Mutating a nanobody against a FAT domain-containing protein

The target is a PIK-related kinase FAT domain-containing protein from Globisporangium.

Target sequence: MEYLKHDVPSVDTVVEEDKLQKKLALAQSQRNWKLEAQALMQLGQLMKWKGLMDQGDAFLEQSATILRDHTFEDEETQVEADQ

Starting nanobody, numbered sequentially along the chain: QVQLQESGGGLVAAGGSLRLSCAASGNSISGYVMGWYRQAPGKERELVASISLNGGTDYADSVKGRFTISRDNAKNTVYLAMASLKPEDTAVYYCAALFFLGGSPNLDLLFEFDYWGQGTQVTVSS

Modelled complex:
Amino acid sequence: MEYLKHDVPSVDTVVEEDKLQKKLALAQSQRNWKLEAQALMQLGQLMKWKGLMDQGDAFLEQSATILRDHTFEDEETQVEADQ
Amino acid sequence: QVQLQESGGGLVAAGGSLRLSCAASGNSISGYVMGWYRQAPGKERELVASISLNGGTDYADSVKGRFTISRDNAKNTVYLAMASLKPEDTAVYYCAALFFLGGSPNLDLLFEFDYWGQGTQVTVSS
């Protein structure tokens, strides 16, 4: 992460957070697990960007759980040291 | 919310070059992964090129070595430089943005871009 560099993104996160919360709620109501996992991943990244690390980690873990449960039997989590 | 407007499309002879531009407004693109998609008649929309917040790029195999995506955050603009154009590059090209504040997302799990432009037609004559 490079949030301490000179080129901090000048992004209006309030609007994007609201949109992501609505995206998440819609995905859950439609049982659209792909959209749900994407929204959770984006929310997790946003929370960590805001310095809310525990909330960010919780969102990211929820996303990872959905992806593990729906996309593959491949147990790549033991090699998730990357990235 | 970000709004995206493409320009620079047109008719070009095979072997020629074009440069597409995507002007963003409503928010800074510095927080977004940007991409170019294309859709030819009767075909599904396909990702052609993407560029991360940190400048990392990825390309469809069909355009590697011929197309170059770039971004200018100060101008809030993304470009697609297209060279050695072929008739099969004929399509409507769309600029897209994905709000993504993580490190270097290569879109390993490409779900959906959140914002889309209206498209610009590129026609390559044989």

Every structure and outcome here is a computer prediction, and none is a laboratory measurement.

What do L101Y and G102D do to the starting design? In the binder's CDR3 loop, L101 rests against target L46 and W49, while G102 grazes target Q45.

Result: The pair is predicted to be neutral and is not kept. The binder shifts, Y101 moves to target Q38, M41 and Q42, and D102 hydrogen-bonds to Q45. Binder F100 takes over L46 and W49, which may offset the leucine's departure.

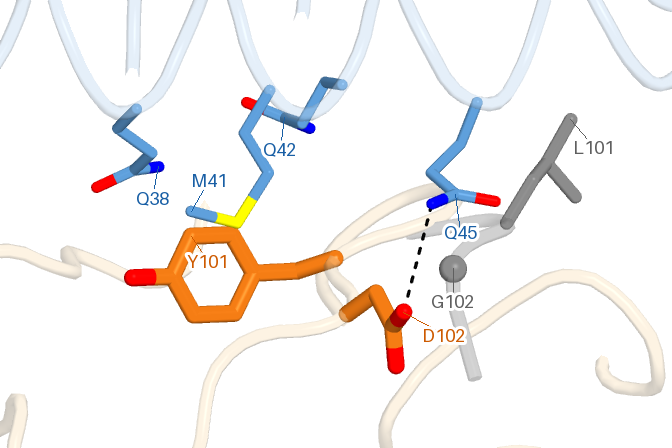
L101Y and G102D beside target Q38, M41, Q42 and Q45, with old side chains gray, new ones orange and target residues blue. Each close-up shows one of several predicted models, with close polar atoms joined by dashes; the text goes by what most predictions agree on, which may be fewer bonds.

What about L110G, which removes a CDR3 side chain with no consistent target contact?

Result: The prediction is neutral, so the start remains the working design. G110 only brushes target Q38, and the leucine apparently contributed little.

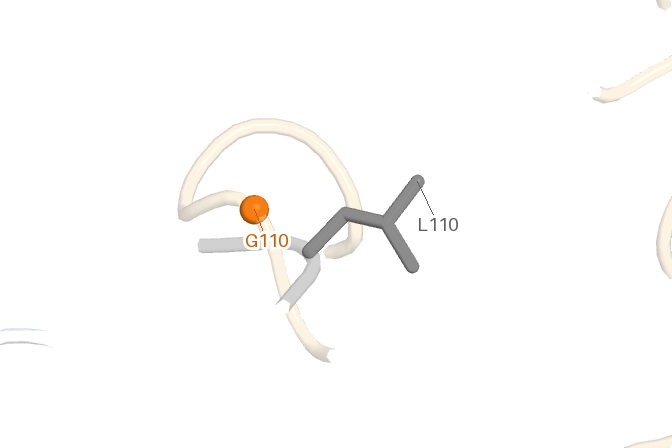
L110G, with no target residue near enough to draw.

How do F99Y and F100Y fare? In CDR3, F99 nestles against target V11, E16, L20 and L46, its backbone hydrogen-bonded to Q42. F100 lies on target M41 and Q45.

Result: They are predicted to be strongly deleterious and are dropped. The binder can no longer be placed reliably. Burying a hydroxyl among greasy side chains could be costly, though either mutation might be responsible.

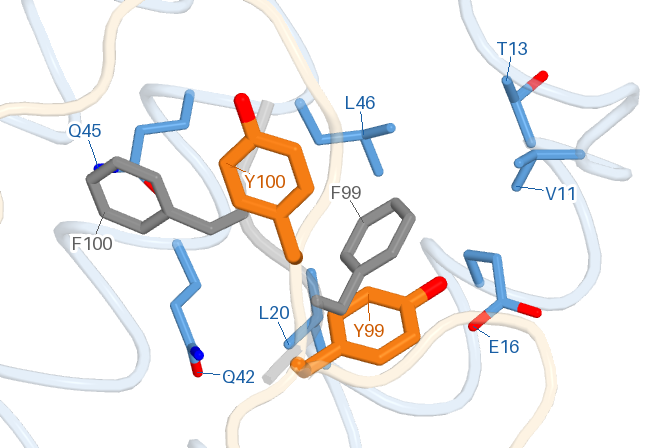
F99Y and F100Y with target V11, T13, E16, L20, Q42, Q45 and L46.

What happens with G56S and F100W? G56, in CDR2, makes no lasting target contact, and F100 covers target M41 and Q45.

Result: This round is predicted to be beneficial, and both mutations enter the working design. W100 adds target Q42 to those contacts, S56 stays out of the interface, and binder N27 loses a hydrogen bond to target D12's backbone. The broader ring is a plausible cause, but it is not tested alone.

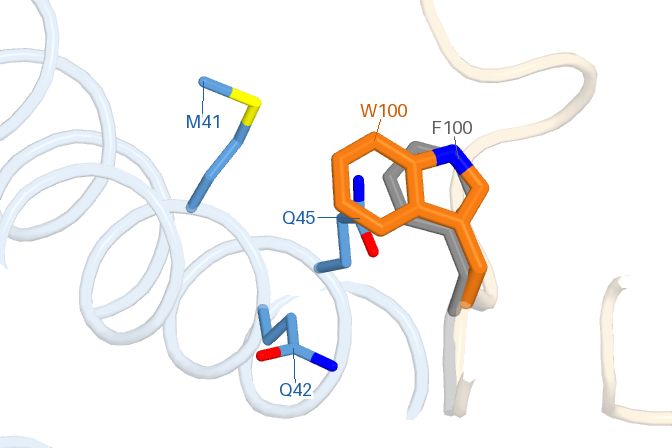
F100W with target M41, Q42 and Q45.

How does L98D play out, putting a charge where a CDR3 leucine skims target Q38 and Q42?

Result: It is predicted to be neutral and is left behind. D98 forms a salt bridge with target K23 and hydrogen bonds to Q38 and Q42. But the binder shifts, its F111 leaves target Q38 and M41, and its L101 loses a backbone hydrogen bond to target Q45. Gains and losses seem to cancel.

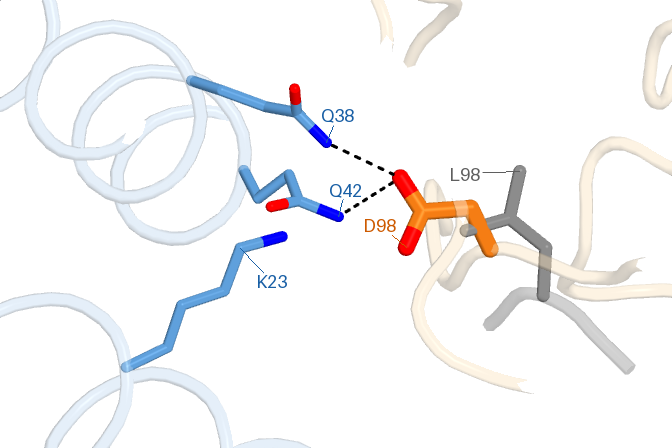
L98D with target K23, Q38 and Q42.

What follows from F99Y with W100Q? F99 sits among target V11, E16, L20 and L46, and W100 spans target M41, Q42 and Q45.

Result: The predicted effect is strongly deleterious, with no dependable binding arrangement, and neither is kept. Both mutations make the contact surface more polar, probably at the expense of hydrophobic burial.

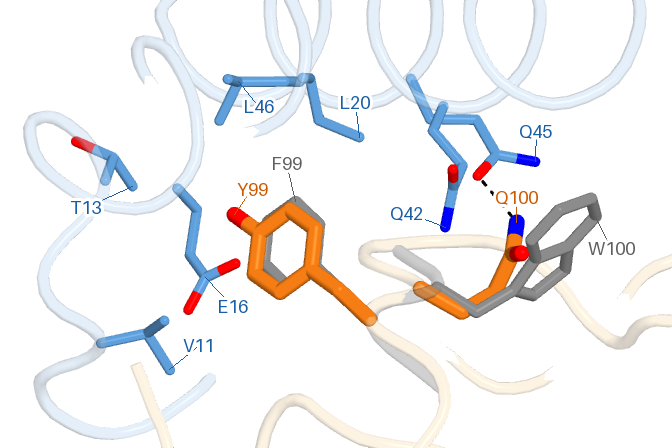
F99Y and W100Q with target V11, T13, E16, L20, Q42, Q45 and L46.

And F99Y with D114T? Besides altering the ring next to target L20 and L46, this replaces a CDR3 aspartate that salt-bridges target K23 and hydrogen-bonds to Q42.

Result: This pair is also predicted to be strongly deleterious and is discarded, its placement again uncertain. Losing the salt bridge may matter, but F99Y is common to three such failures and is the likelier suspect.

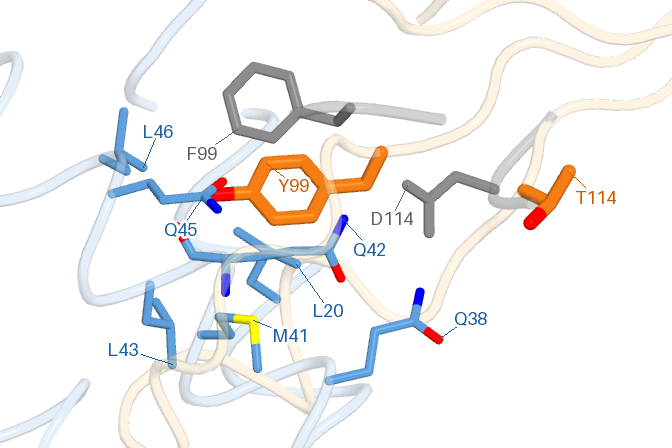
F99Y and D114T overlaid on the earlier pose, with target L20, Q38, M41, Q42, L43, Q45 and L46.

What do W100Q and G102S bring? W100 covers target M41, Q42 and Q45, and G102 just reaches Q45.

Result: They are predicted to be deleterious, and the working design stands. The binder shifts and S102 meets target Q45, but Q100 retains only a glancing contact there. Binder F99 also loses target V11. Glutamine probably cannot replace the broad ring, although the serine may share the blame.

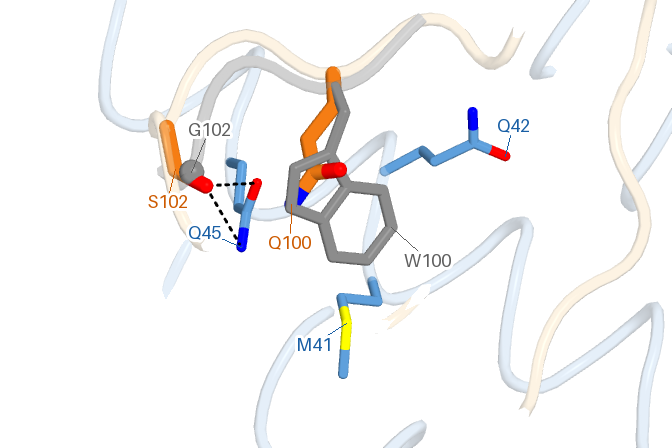
W100Q and G102S with target M41, Q42 and Q45.

What about S28P and F99W? S28, in CDR1, brushes target S10, while F99 lies against target V11, E16, L20 and L46.

Result: The combination is predicted to be strongly deleterious and is rejected. P28 has no regular contact, and in a shifted pose W99 loses target V11 but keeps the rest. These small losses hardly explain the drop. A crowded ring or a proline-constrained loop might.

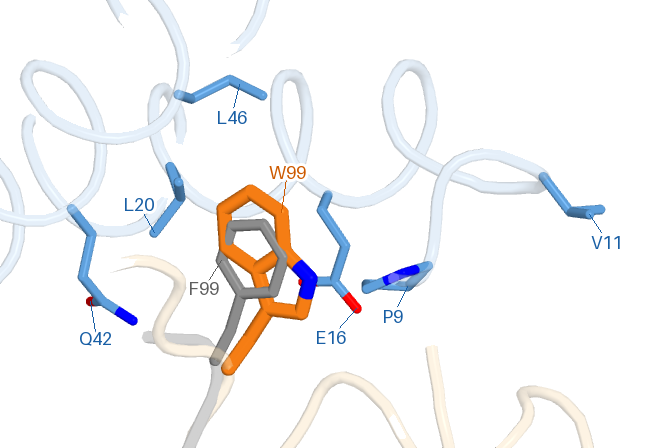
F99W with target P9, V11, E16, L20, Q42 and L46.

What does L98I do, reshaping the leucine that lightly touches target Q38 and Q42?

Result: A neutral effect is predicted, so L98 stays. I98 sits more firmly against both glutamines. As the binder shifts, its L109 reaches target Q38 and M41 while its F111 loses M41, apparently an even trade.

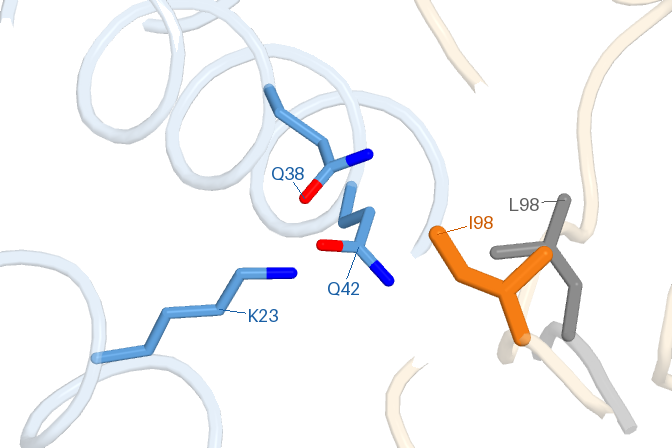
L98I with target K23, Q38 and Q42.

How does the interface respond to F99E and L101K? Both old residues touch target L46, with F99 also contacting V11, E16 and L20, and L101 contacting W49 and, through its backbone, Q45.

Result: The pair is predicted to be strongly deleterious and is not retained. No trustworthy pose emerges. Charges are likely expensive to bury on this hydrophobic patch, and E99 could also repel target E16.

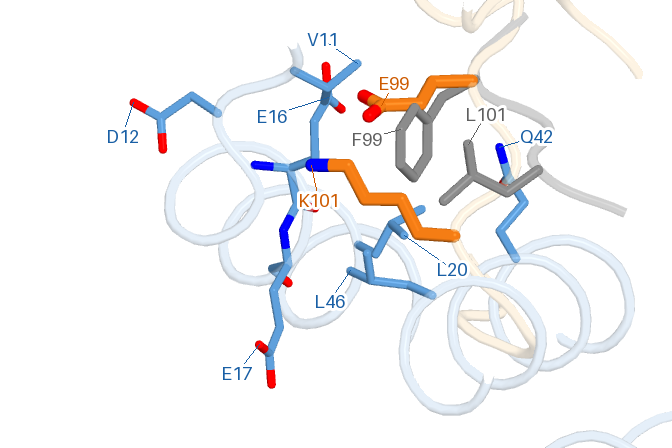
F99E and L101K overlaid on the earlier pose, with target V11, D12, E16, E17, L20, Q42 and L46.

What comes of L98Y and G102Y? L98 only skims target Q38 and Q42, and G102 skims target Q45.

Result: Together they are predicted to be deleterious and are set aside. Y98 contacts target Q42, and Y102 lies on target Q45 and W49 with a backbone hydrogen bond to Q45. Yet binder W100 loses Q42 and binder L101 loses target L46, suggesting that the added bulk displaces more useful contacts.

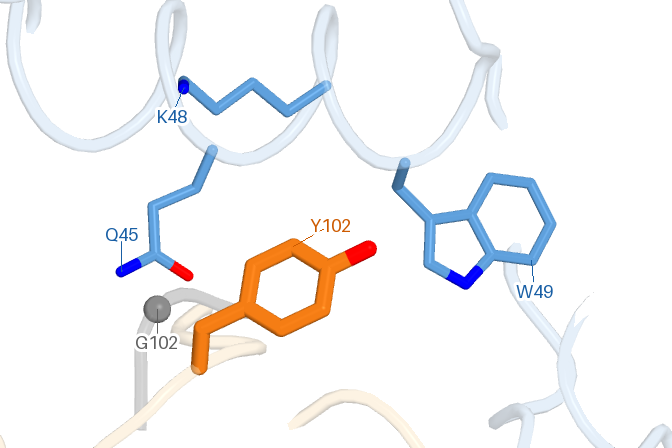
G102Y with target Q45, K48 and W49.

What happens with S104A and L110G in CDR3? S104 has no persistent target contact, and L110 now grazes target K34.

Result: The pair is predicted to be beneficial and joins the working design. Neither new residue holds a target contact, so contacts do not explain the gain. L110G alone was neutral on the starting design, hinting at a role for the alanine or the changed context, perhaps through loop shape.

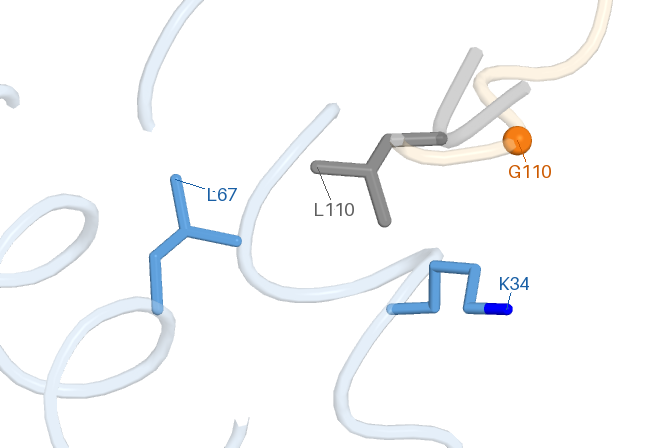
L110G with target K34 and L67.

What of G110Q, which gives this non-contacting glycine a polar side chain?

Result: The mutation is predicted to be neutral, and glycine stays. Q110 brushes target K34, while binder Y115 loses its packing against target E16. Position 110 seems tolerant.

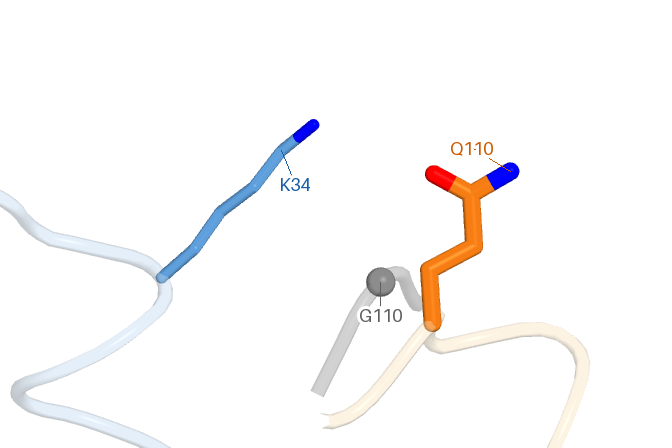
G110Q with target K34.

How does E112T fare, at a CDR3 residue whose backbone hydrogen-bonds to target Q38?

Result: It too is predicted to be neutral and is not adopted. T112 makes the same bond, presumably because a backbone contact needs no particular side chain.

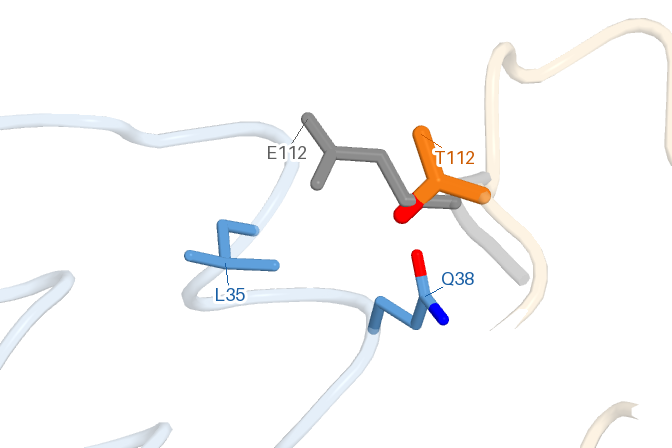
E112T with target L35 and Q38.

What does L53R do, at a CDR2 leucine with no regular target contact?

Result: It is predicted to be beneficial and is carried forward. R53 just reaches target P9, and binder D114 now lies near the like-charged target E16. Neither accounts for the gain, though added positive charge may suit this acidic target.

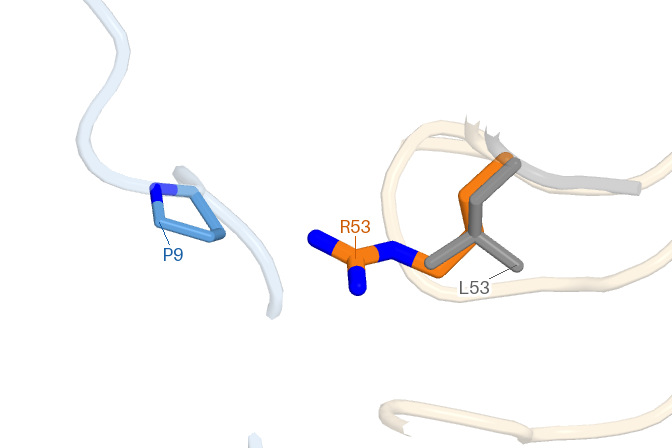
L53R with target P9.

What about D108S, which removes a CDR3 charge that makes no consistent target contact?

Result: The prediction is neutral, and D108 remains. S108 is likewise out of contact, and binder L109 loses target L67, apparently at little cost.

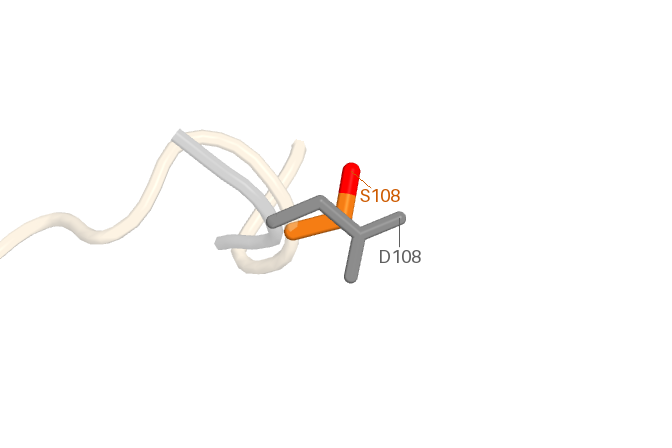
D108S, with no target residue near enough to draw.

How do G31S and G102F turn out? G31, in CDR1, grazes target V11, and G102's backbone now hydrogen-bonds to target Q45.

Result: They are predicted to be deleterious and are not kept. S31 contacts target P9, and F102 keeps the bond while settling on target Q45 and W49. However, binder N27 loses contacts with target V11 and D12, and binder Y32 loses packing against target E16. Either mutation could be unsettling CDR1.

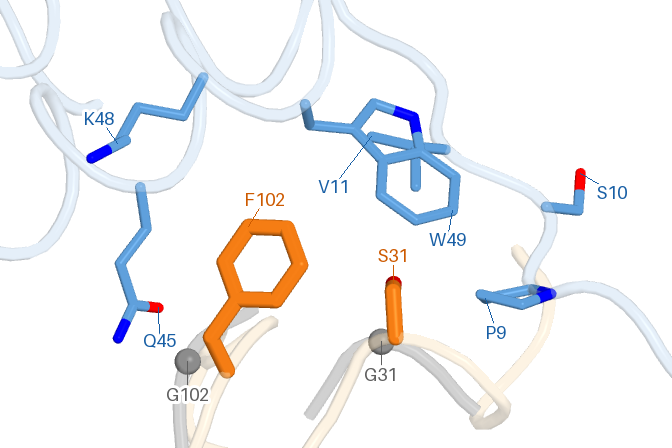
G31S and G102F with target P9, S10, V11, Q45, K48 and W49.

The best design overall carries L53R, G56S, F100W, S104A and L110G. It is predicted to be a large improvement on the start, with a confidently modelled interface.

Final sequence: QVQLQESGGGLVAAGGSLRLSCAASGNSISGYVMGWYRQAPGKERELVASISRNGSTDYADSVKGRFTISRDNAKNTVYLAMASLKPEDTAVYYCAALFWLGGAPNLDLGFEFDYWGQGTQVTVSS

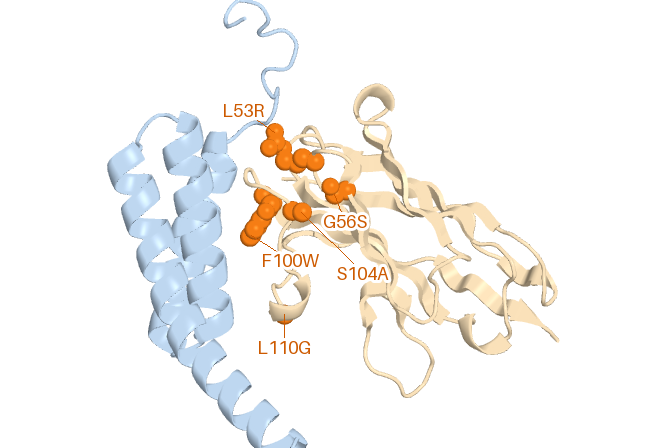
The final complex, with the target pale blue, the binder pale orange and mutated side chains as orange spheres.

What does this target want? The predictions favor a hydrophobic CDR3 core: phenylalanine at 99 against target E16, L20 and L46, tryptophan at 100 across target M41, Q42 and Q45, and leucine at 101 against target L46 and W49. Binder F111 adds a ring on target Q38 and M41.

Around that core, the favored design keeps polar partners: binder D114 for target K23, binder Y32 and Y115 for target E16, Y115 also for target K19, and binder N27 for target D12. Arginine is favored at 53, while 108, 110 and 112 tolerate the substitutions tried.

The predictions argue most strongly against replacing F99, and more mildly against glutamine at 100 or an aromatic ring at 102, though all were tested alongside other mutations. Extra contacts offer no predicted advantage when they come at the expense of existing ones.